# Fitting a helical minibinder to a TetR family regulator

A protein surface rich in charged side chains poses an awkward chemical problem. Its charges are already well solvated by water, and where acids and bases lie side by side, a binder residue that attracts one may repel the next. The target here, a transcriptional regulator of the TetR family, presented such a surface, with arginines and carboxylates set among neutral residues on its helices.

The target sequence was: MGRPRTFDIDAAVDRAMELFWRQGFEATSTEDLVGGLGIARGSLYKAFGSKEQLYALALRRYCQRHAVGLIEVLDRAEQVRPAIRAVLLELVEADLADPELGCLLVNAATERSAHPDTVQQVSRTMGQIESALAGALERARVRGEIAADKKPQELAQFLTTFLQGLRVMGKARADRAFLDNAVEVALGALD

The starting design, a minibinder of 63 residues with two helices joined by a loop, was: MSEELRALLREFRRVFGLYRQLLAEAASPDSTLTPRQVREDTAFNLRRLDRTYERIVAAAERE

A model of the two together, with the target as the first chain:
Amino acid sequence: MGRPRTFDIDAAVDRAMELFWRQGFEATSTEDLVGGLGIARGSLYKAFGSKEQLYALALRRYCQRHAVGLIEVLDRAEQVRPAIRAVLLELVEADLADPELGCLLVNAATERSAHPDTVQQVSRTMGQIESALAGALERARVRGEIAADKKPQELAQFLTTFLQGLRVMGKARADRAFLDNAVEVALGALD
Amino acid sequence: MSEELRALLREFRRVFGLYRQLLAEAASPDSTLTPRQVREDTAFNLRRLDRTYERIVAAAERE
């Protein structure tokens, strides 16, 4: 006999993502999830299996909502320096607006470094960002926008690393001047 | 082959590799991906491949 389902799986994952993003994995209890999602404890476990499995879904949803847009800007870029500046400054604005959040990928990597599924998801998303940077930089070098002796793969590795540090400093309440100065120095690597 | 075309082929290969990782994850019996997540990630990867492919075609036509 089919019984009606009482909640939307995708909406529940969205809400869990918001809870984990603000509170972290360890500080978010099963009771927080039950209350925050508005579903029974049995329904939570039946639908998702565990807090760990729900966190994995939430982390993936975060990437879909927040990493995809950055990658698309870079993939479409006709001028690489303004595109990279726009991506980095958008992150600065987000961190200044709500520094409690930061980047869920960075938070996941530091909090759950011993968990292979979490590390794999972080590594995959960082690889996607690196790929977009490398592609944009290679196209820019071919066009003569950056010097022929620049090494797009090495620049992409640096900028992917720099991006994470920028998010950590935003979460640590570095002010606008600090963050803007760091962005301009990083862009200088393209000169 | 021109450096432009070589660079675009490297980009395509990287993006295709990332898409293959998604397909392997989605096919795993242990996958936690929802149907919506699979659709969205597939659409995203296909958009990236299509853009790179169109660039390759344009470069090849100039040569």
């Amino acid at each position: 006999m089919g019984r009606p389902r009482t909640f939307d799986i995708d909406a529940a994952v969205d809400r869990a993502m918001e809870l984990f993003w603000r509170q972290g994995f360890e500080a978010t209890s099963t009771e927080d999830l039950v209350g925050g999602l508005g579903i029974a404890r049995g329904s939570l476990y039946k639908a998702f299996g565990s807090k760990e499995q729900l966190y994995a879904l939430a982390l993936r949803r975060y990437c879909q909502r927040h990493a995809v847009g950055l990658i698309e800007v870079l993939d479409r870029a006709e001028q690489v320096r303004p595109a990279i500046r726009a991506v980095l400054l958008e992150l600065v604005e987000a961190d200044l607006a709500d520094p409690e959040l930061g980047c869920l990928l960075v938070n996941a990597a530091t909090e759950r470094s011993a968990h292979p599924d979490t590390v794999q998801q972080v590594s995959r998303t960082m690889g996607q960002i690196e790929s977009a940077l490398a592609g944009a930089l290679e196209r820019a070098r071919v066009r003569g926008e950056i010097a022929a002796d620049k090494k797009p793969q090495e620049l992409a590795q640096f900028l992917t690393t720099f991006l994470q540090g920028l998010r950590v400093m935003g979460k640590a309440r570095a002010d606008r001047a600090f963050l803007d100065n760091a962005v301009e120095v990083a862009l200088g690597a393209l000169d | 082959m021109s450096e432009e075309l070589r660079a675009l082929l490297r980009e395509f290969r990287r993006v295709f590799g990332l898409y293959r990782q998604l397909l392997a994850e989605a096919a795993s019996p242990d996958s936690t991906l929802t149907p919506r997540q699979v659709r969205e990630d597939t659409a995203f990867n296909l958009r990236r491949l299509d853009r790179t492919y169109e660039r390759i075609v344009a470069a090849a036509e100039r040569e």

Each mutant carried one substitution and was compared with the parent, meaning the best design up to that point. All structures and changes in binding came from calculation, and none from experiment.

## D41T

Binder residue D41, in helix 2, formed a hydrogen bond with target Q64. Replacing it with threonine greatly reduced predicted binding. The mutant could not be placed reliably on the target, so its contacts were unknown. Threonine branches at its β carbon, which is unfavorable in a helix and may have disturbed this part of the binder.

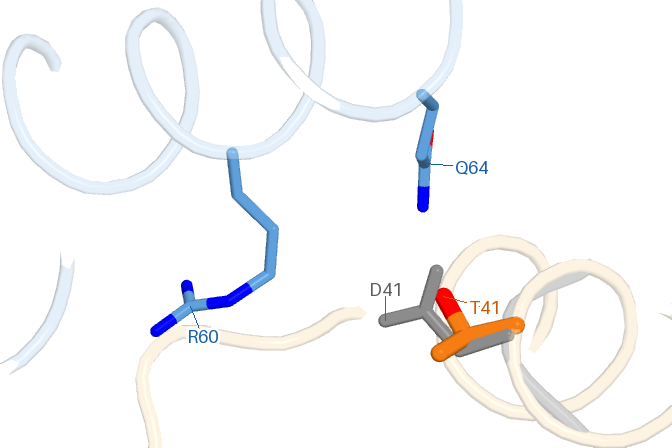
D41T overlaid on the parent's pose, with the old side chain gray, the new one orange, and target R60 and Q64 blue. Only one of the repeated predictions is pictured each time, with dashes for its possible hydrogen bonds; the discussion ignores those that don't recur across predictions.

## D41P

The same aspartate, the partner of target Q64, was next changed to proline. Predicted affinity fell steeply, and again no trustworthy binding arrangement emerged. Proline lacks the amide hydrogen needed for helical hydrogen bonding, so distortion of helix 2 was a plausible cause.

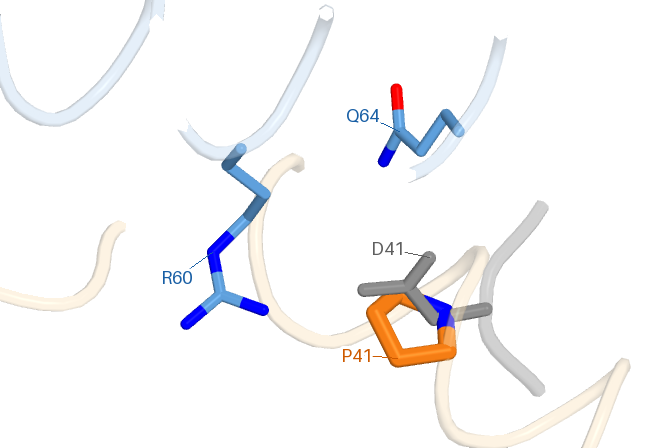
D41P beside target R60 and Q64.

## R55Q

Farther along helix 2, binder R55 hydrogen bonded to the backbone of target D75 and lay against target R139, despite their like charges. Substitution by glutamine was disfavored by the calculation. Q55 only grazed R139. Relieving the repulsion apparently did not make up for losing arginine's long side chain and guanidinium group.

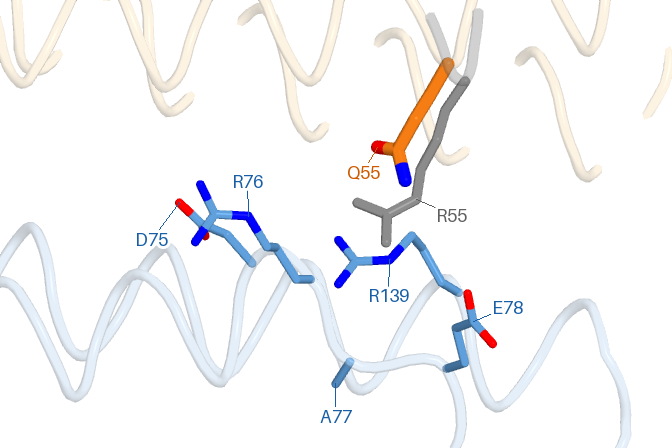
R55Q with target D75, R76 and R139.

## R14P

In helix 1, proline replaced binder R14, which had formed a salt bridge with target E138. Predicted binding was essentially unchanged, and the parent was kept. P14 made no lasting contact, and packing against target Q64 and D75 was lost elsewhere. The salt bridge seemed dispensable, although the contacts did not explain why proline was tolerated within a helix.

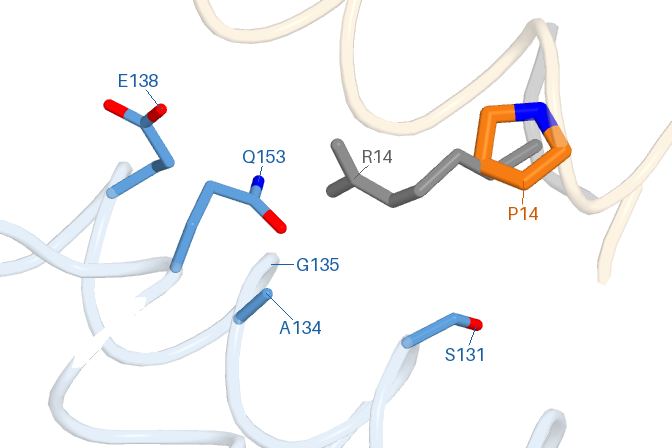
R14P with target S131, G135 and E138.

## Q37N

Binder Q37, in helix 2, rested against target R60 and Q64 and hydrogen bonded to the backbone of target L57, while its own backbone bonded to Q64. Shortening it to asparagine left computed binding about level, so glutamine stayed. N37 kept only the R60 contact, and binder D41 lost its bond to Q64, while binder L18 gained contact with target G127. These hydrogen bonds may have offered little advantage over bonds to water.

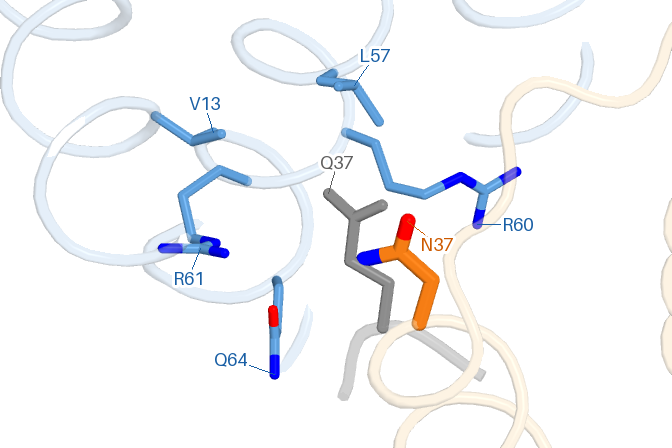
Q37N among target L57, R60, R61 and Q64.

## F44I

The ring of binder F44, in helix 2, covered the nonpolar target residues V68 and I71. With isoleucine in its place, predicted affinity fell. I44 reached only V68. Binder E40 gained a hydrogen bond to target Q64, but contacts with target D10, L57 and R60 were lost. The smaller side chain probably could not span the hydrophobic patch.

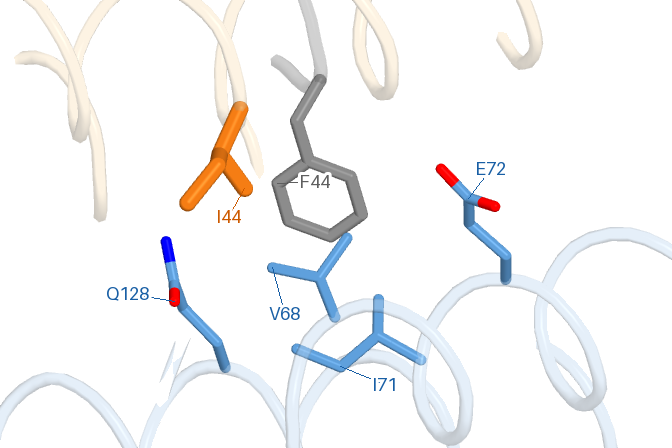
F44I facing target V68, I71 and E72.

## Q37D

Aspartate was substituted for binder Q37, the glutamine touching target L57, R60 and Q64. Predicted binding improved, and this mutant became the parent. D37 retained contact with R60, hydrogen bonded to Q64 and formed a salt bridge with target R61, against which binder R36 now also packed. Asparagine, of nearly the same size, had brought no gain, so the negative charge beside two target arginines was the likely benefit.

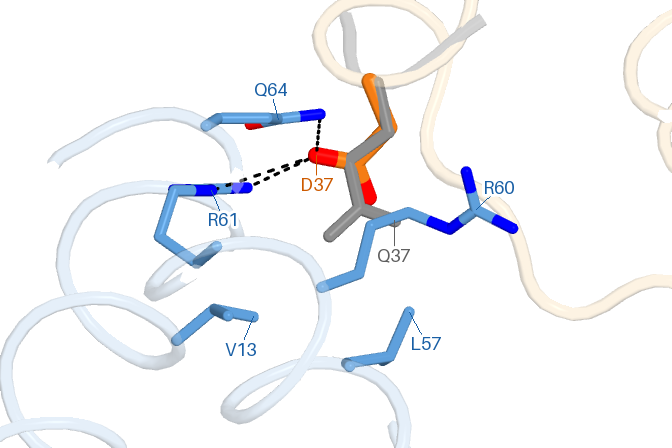
Q37D with target L57, R60, R61 and Q64.

## R55Y

In the parent carrying Q37D, tyrosine replaced binder R55, which contacted target R139 and the backbone of target D75. Computed binding went down. Y55 preserved both the packing and the hydrogen bond, though binder R14 lost its salt bridge with target E138. The local contacts did not explain the decline. Since glutamine had also been disfavored, the positive charge may have mattered, perhaps through attraction to D75.

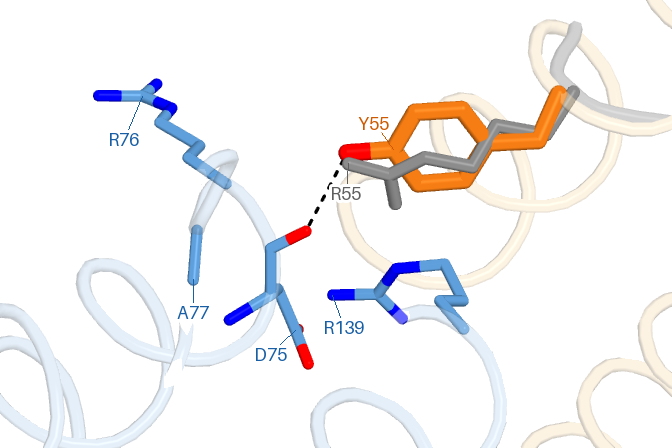
R55Y near target D75, R76 and R139.

## D41L

Binder D41 now made a salt bridge with target R60 as well as its hydrogen bond to target Q64. Changing it to leucine had no appreciable effect on predicted affinity, and the substitution was not retained. L41 lay against Q64, and binder R36 gained salt bridges with target D10 and D14, while several other contacts disappeared. Leucine suits helices, so its tolerance suggested that threonine and proline had affected the backbone more than the polar contacts.

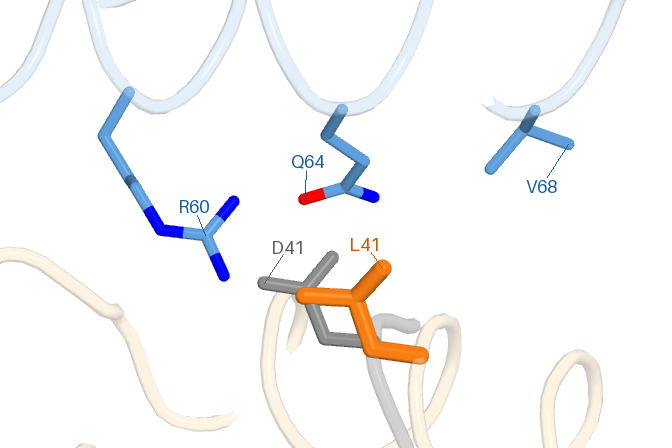
D41L with target R60, Q64 and V68.

## E11Y

Binder E11, in helix 1, touched target G135 and paired with target R139, but also sat near the like charge of target D75. A tyrosine here was strongly disfavored by the calculation. Y11 hydrogen bonded to D75 and packed against target S131 and G135, and further contacts appeared nearby. However, its R139 salt bridge was gone, as were the contacts of binder L8 with R139 and binder R14 with target E138. The new interactions presumably could not replace the lost charge pairing.

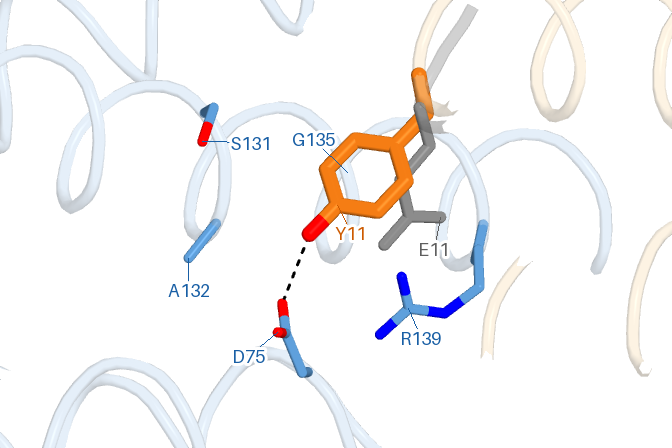
E11Y amid target D75, S131, G135 and R139.

## E11W

Tryptophan then replaced the same glutamate between target D75 and R139. Predicted binding was reduced. W11 packed against target D75, G135 and R139, while binder R55 lost its hold on both D75 and R139. Neither aromatic residue could form a salt bridge, and both altered neighboring contacts, which suggested that a smaller, acidic side chain suited this position.

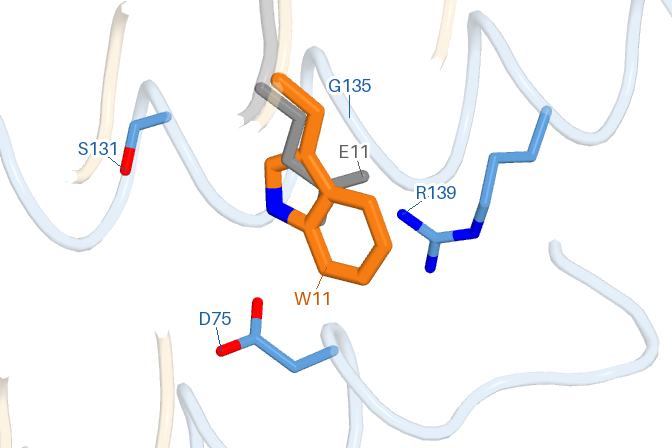
E11W alongside target D75, S131, G135 and R139.

## Q21E

Binder Q21, in helix 1, only brushed target R124. Conversion to glutamate left predicted binding much as before, and the parent stood. E21 remained in marginal contact with R124, probably too peripheral for the added charge to form a useful pair.

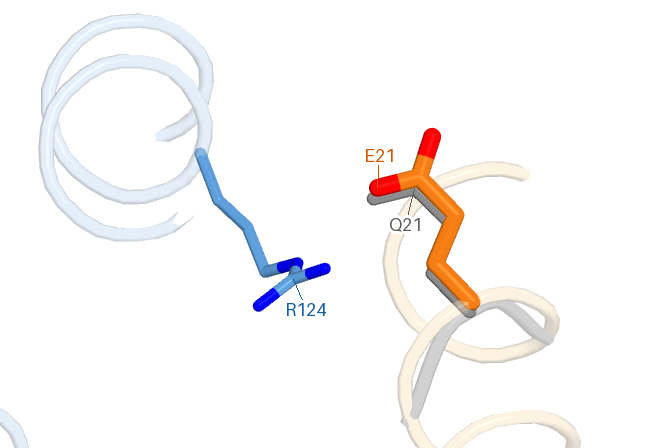
Q21E and target R124.

## R14Y

Binder R14, the salt bridge partner of target E138, was changed to tyrosine. Predicted affinity rose, and R14Y joined Q37D in the parent. Y14 packed against target G127, Q128 and S131 and hydrogen bonded to the backbones of the first two. Binder A7 and L18 gained contacts with target E138 and R124, respectively, while binder L8 and E11 lost some packing. Glycine leaves a shallow hollow on a helix, and the ring probably profited by covering it while its hydroxyl reached the exposed backbone.

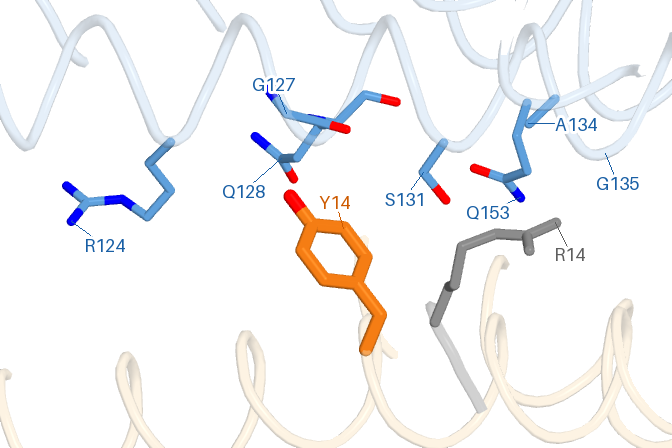
R14Y with target G127, Q128 and S131.

## D41E

Glutamate lengthened binder D41, the partner of target R60 and Q64, by one methylene group. Computed binding went down. E41 kept the R60 salt bridge, but neither it nor binder D37 bonded to Q64, and binder E3 lost its pairing with target R141. Because neutral leucine had been tolerated in the previous parent, the cost may have come from fitting a longer acid beside D37.

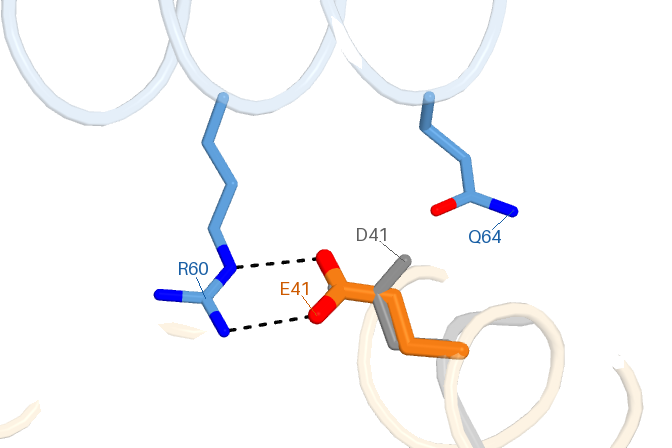
D41E next to target R60 and Q64.

## E25Q

Near the end of helix 1, binder E25 formed a salt bridge with target R60. When it was exchanged for glutamine, predicted affinity dropped sharply. Q25 still hydrogen bonded to R60, and no other contacts changed. As the two side chains are almost identical in shape, the loss pointed to the negative charge itself.

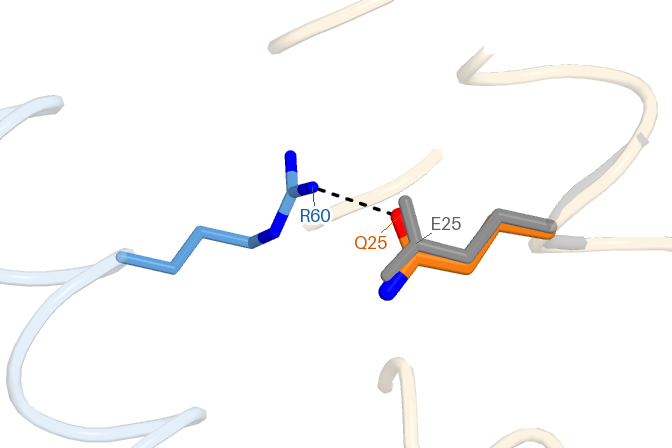
E25Q and target R60.

## D37M

Methionine replaced binder D37, which touched target R60, paired with target R61 and hydrogen bonded to target Q64. Predicted binding held roughly steady, and aspartate was kept. M37 lay across target L57, R60, R61 and Q64, with its backbone bonded to Q64. Gains elsewhere included a salt bridge from binder E25 to target R124. Broader packing and these added contacts apparently compensated for the missing charge.

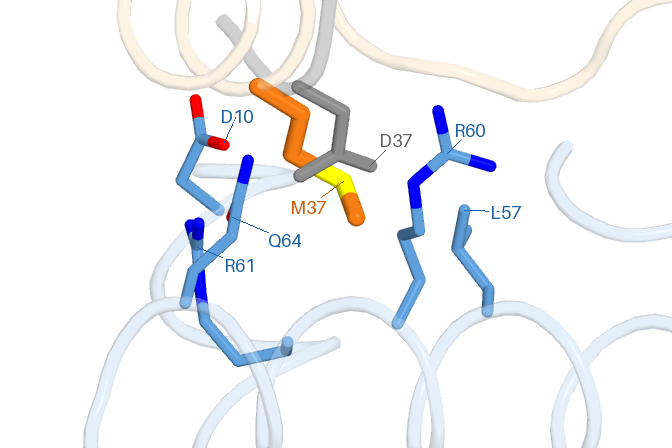
D37M among target L57, R60, R61 and Q64.

## R36D

Binder R36, early in helix 2, touched target D10 while lying near the positive charges of target R61 and R65. Reversing its charge with aspartate greatly reduced predicted binding. D36 still contacted D10, placing two carboxylates together, and the salt bridge between binder E3 and target R141 was lost. Repulsion from the direct neighbor probably outweighed any relief near the arginines.

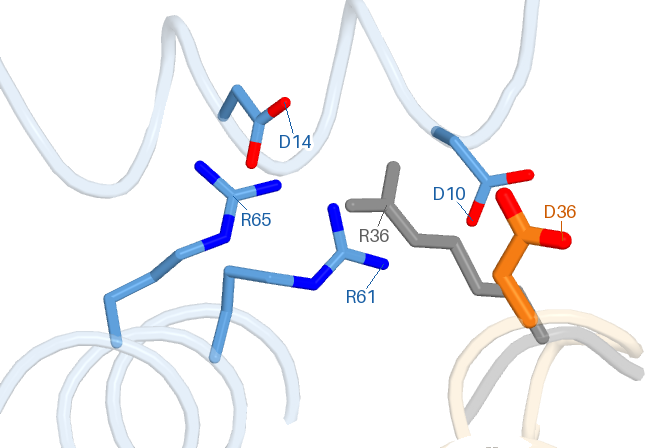
R36D with target D10, D14, R61 and R65.

## The design carrying R14Y and Q37D

The best design overall combined R14Y and Q37D. Its predicted binding was improved over the start, and its interface was modelled with confidence.

Its sequence was: MSEELRALLREFRYVFGLYRQLLAEAASPDSTLTPRDVREDTAFNLRRLDRTYERIVAAAERE

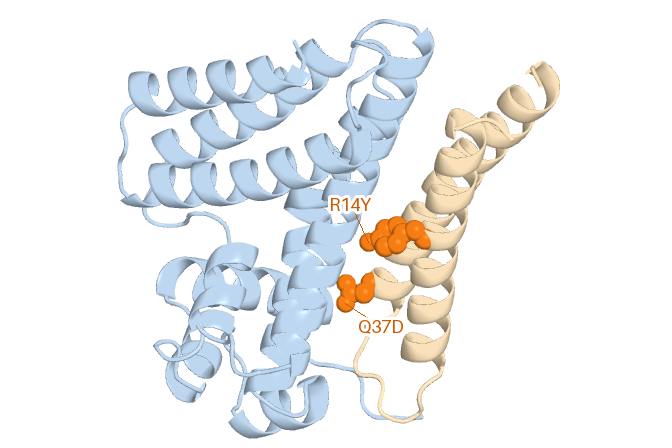
The final complex, with the target pale blue, the binder pale orange, and the side chains of Y14 and D37 as orange spheres.

## What the predictions favored

At the basic patch around target R60 and R61, the predictions favored binder acids, especially E25. Aspartate also suited binder position 37, where methionine served about equally, probably through packing. Position 41 accepted aspartate or leucine, whereas glutamate was disfavored and threonine and proline strongly so.

Aromatic rings were preferred at two places: binder Y14 against target G127, Q128 and S131, and binder F44 across target V68 and I71. Isoleucine was a poorer match for the latter patch, and aromatic residues were disfavored at binder position 11.

Finally, the calculations favored keeping binder E11, R36 and R55, although each lay near a like charge on the target. Every substitution tried at these positions lowered predicted binding, so on this mixed surface an apparent repulsion was not reason enough to remove or reverse a charge.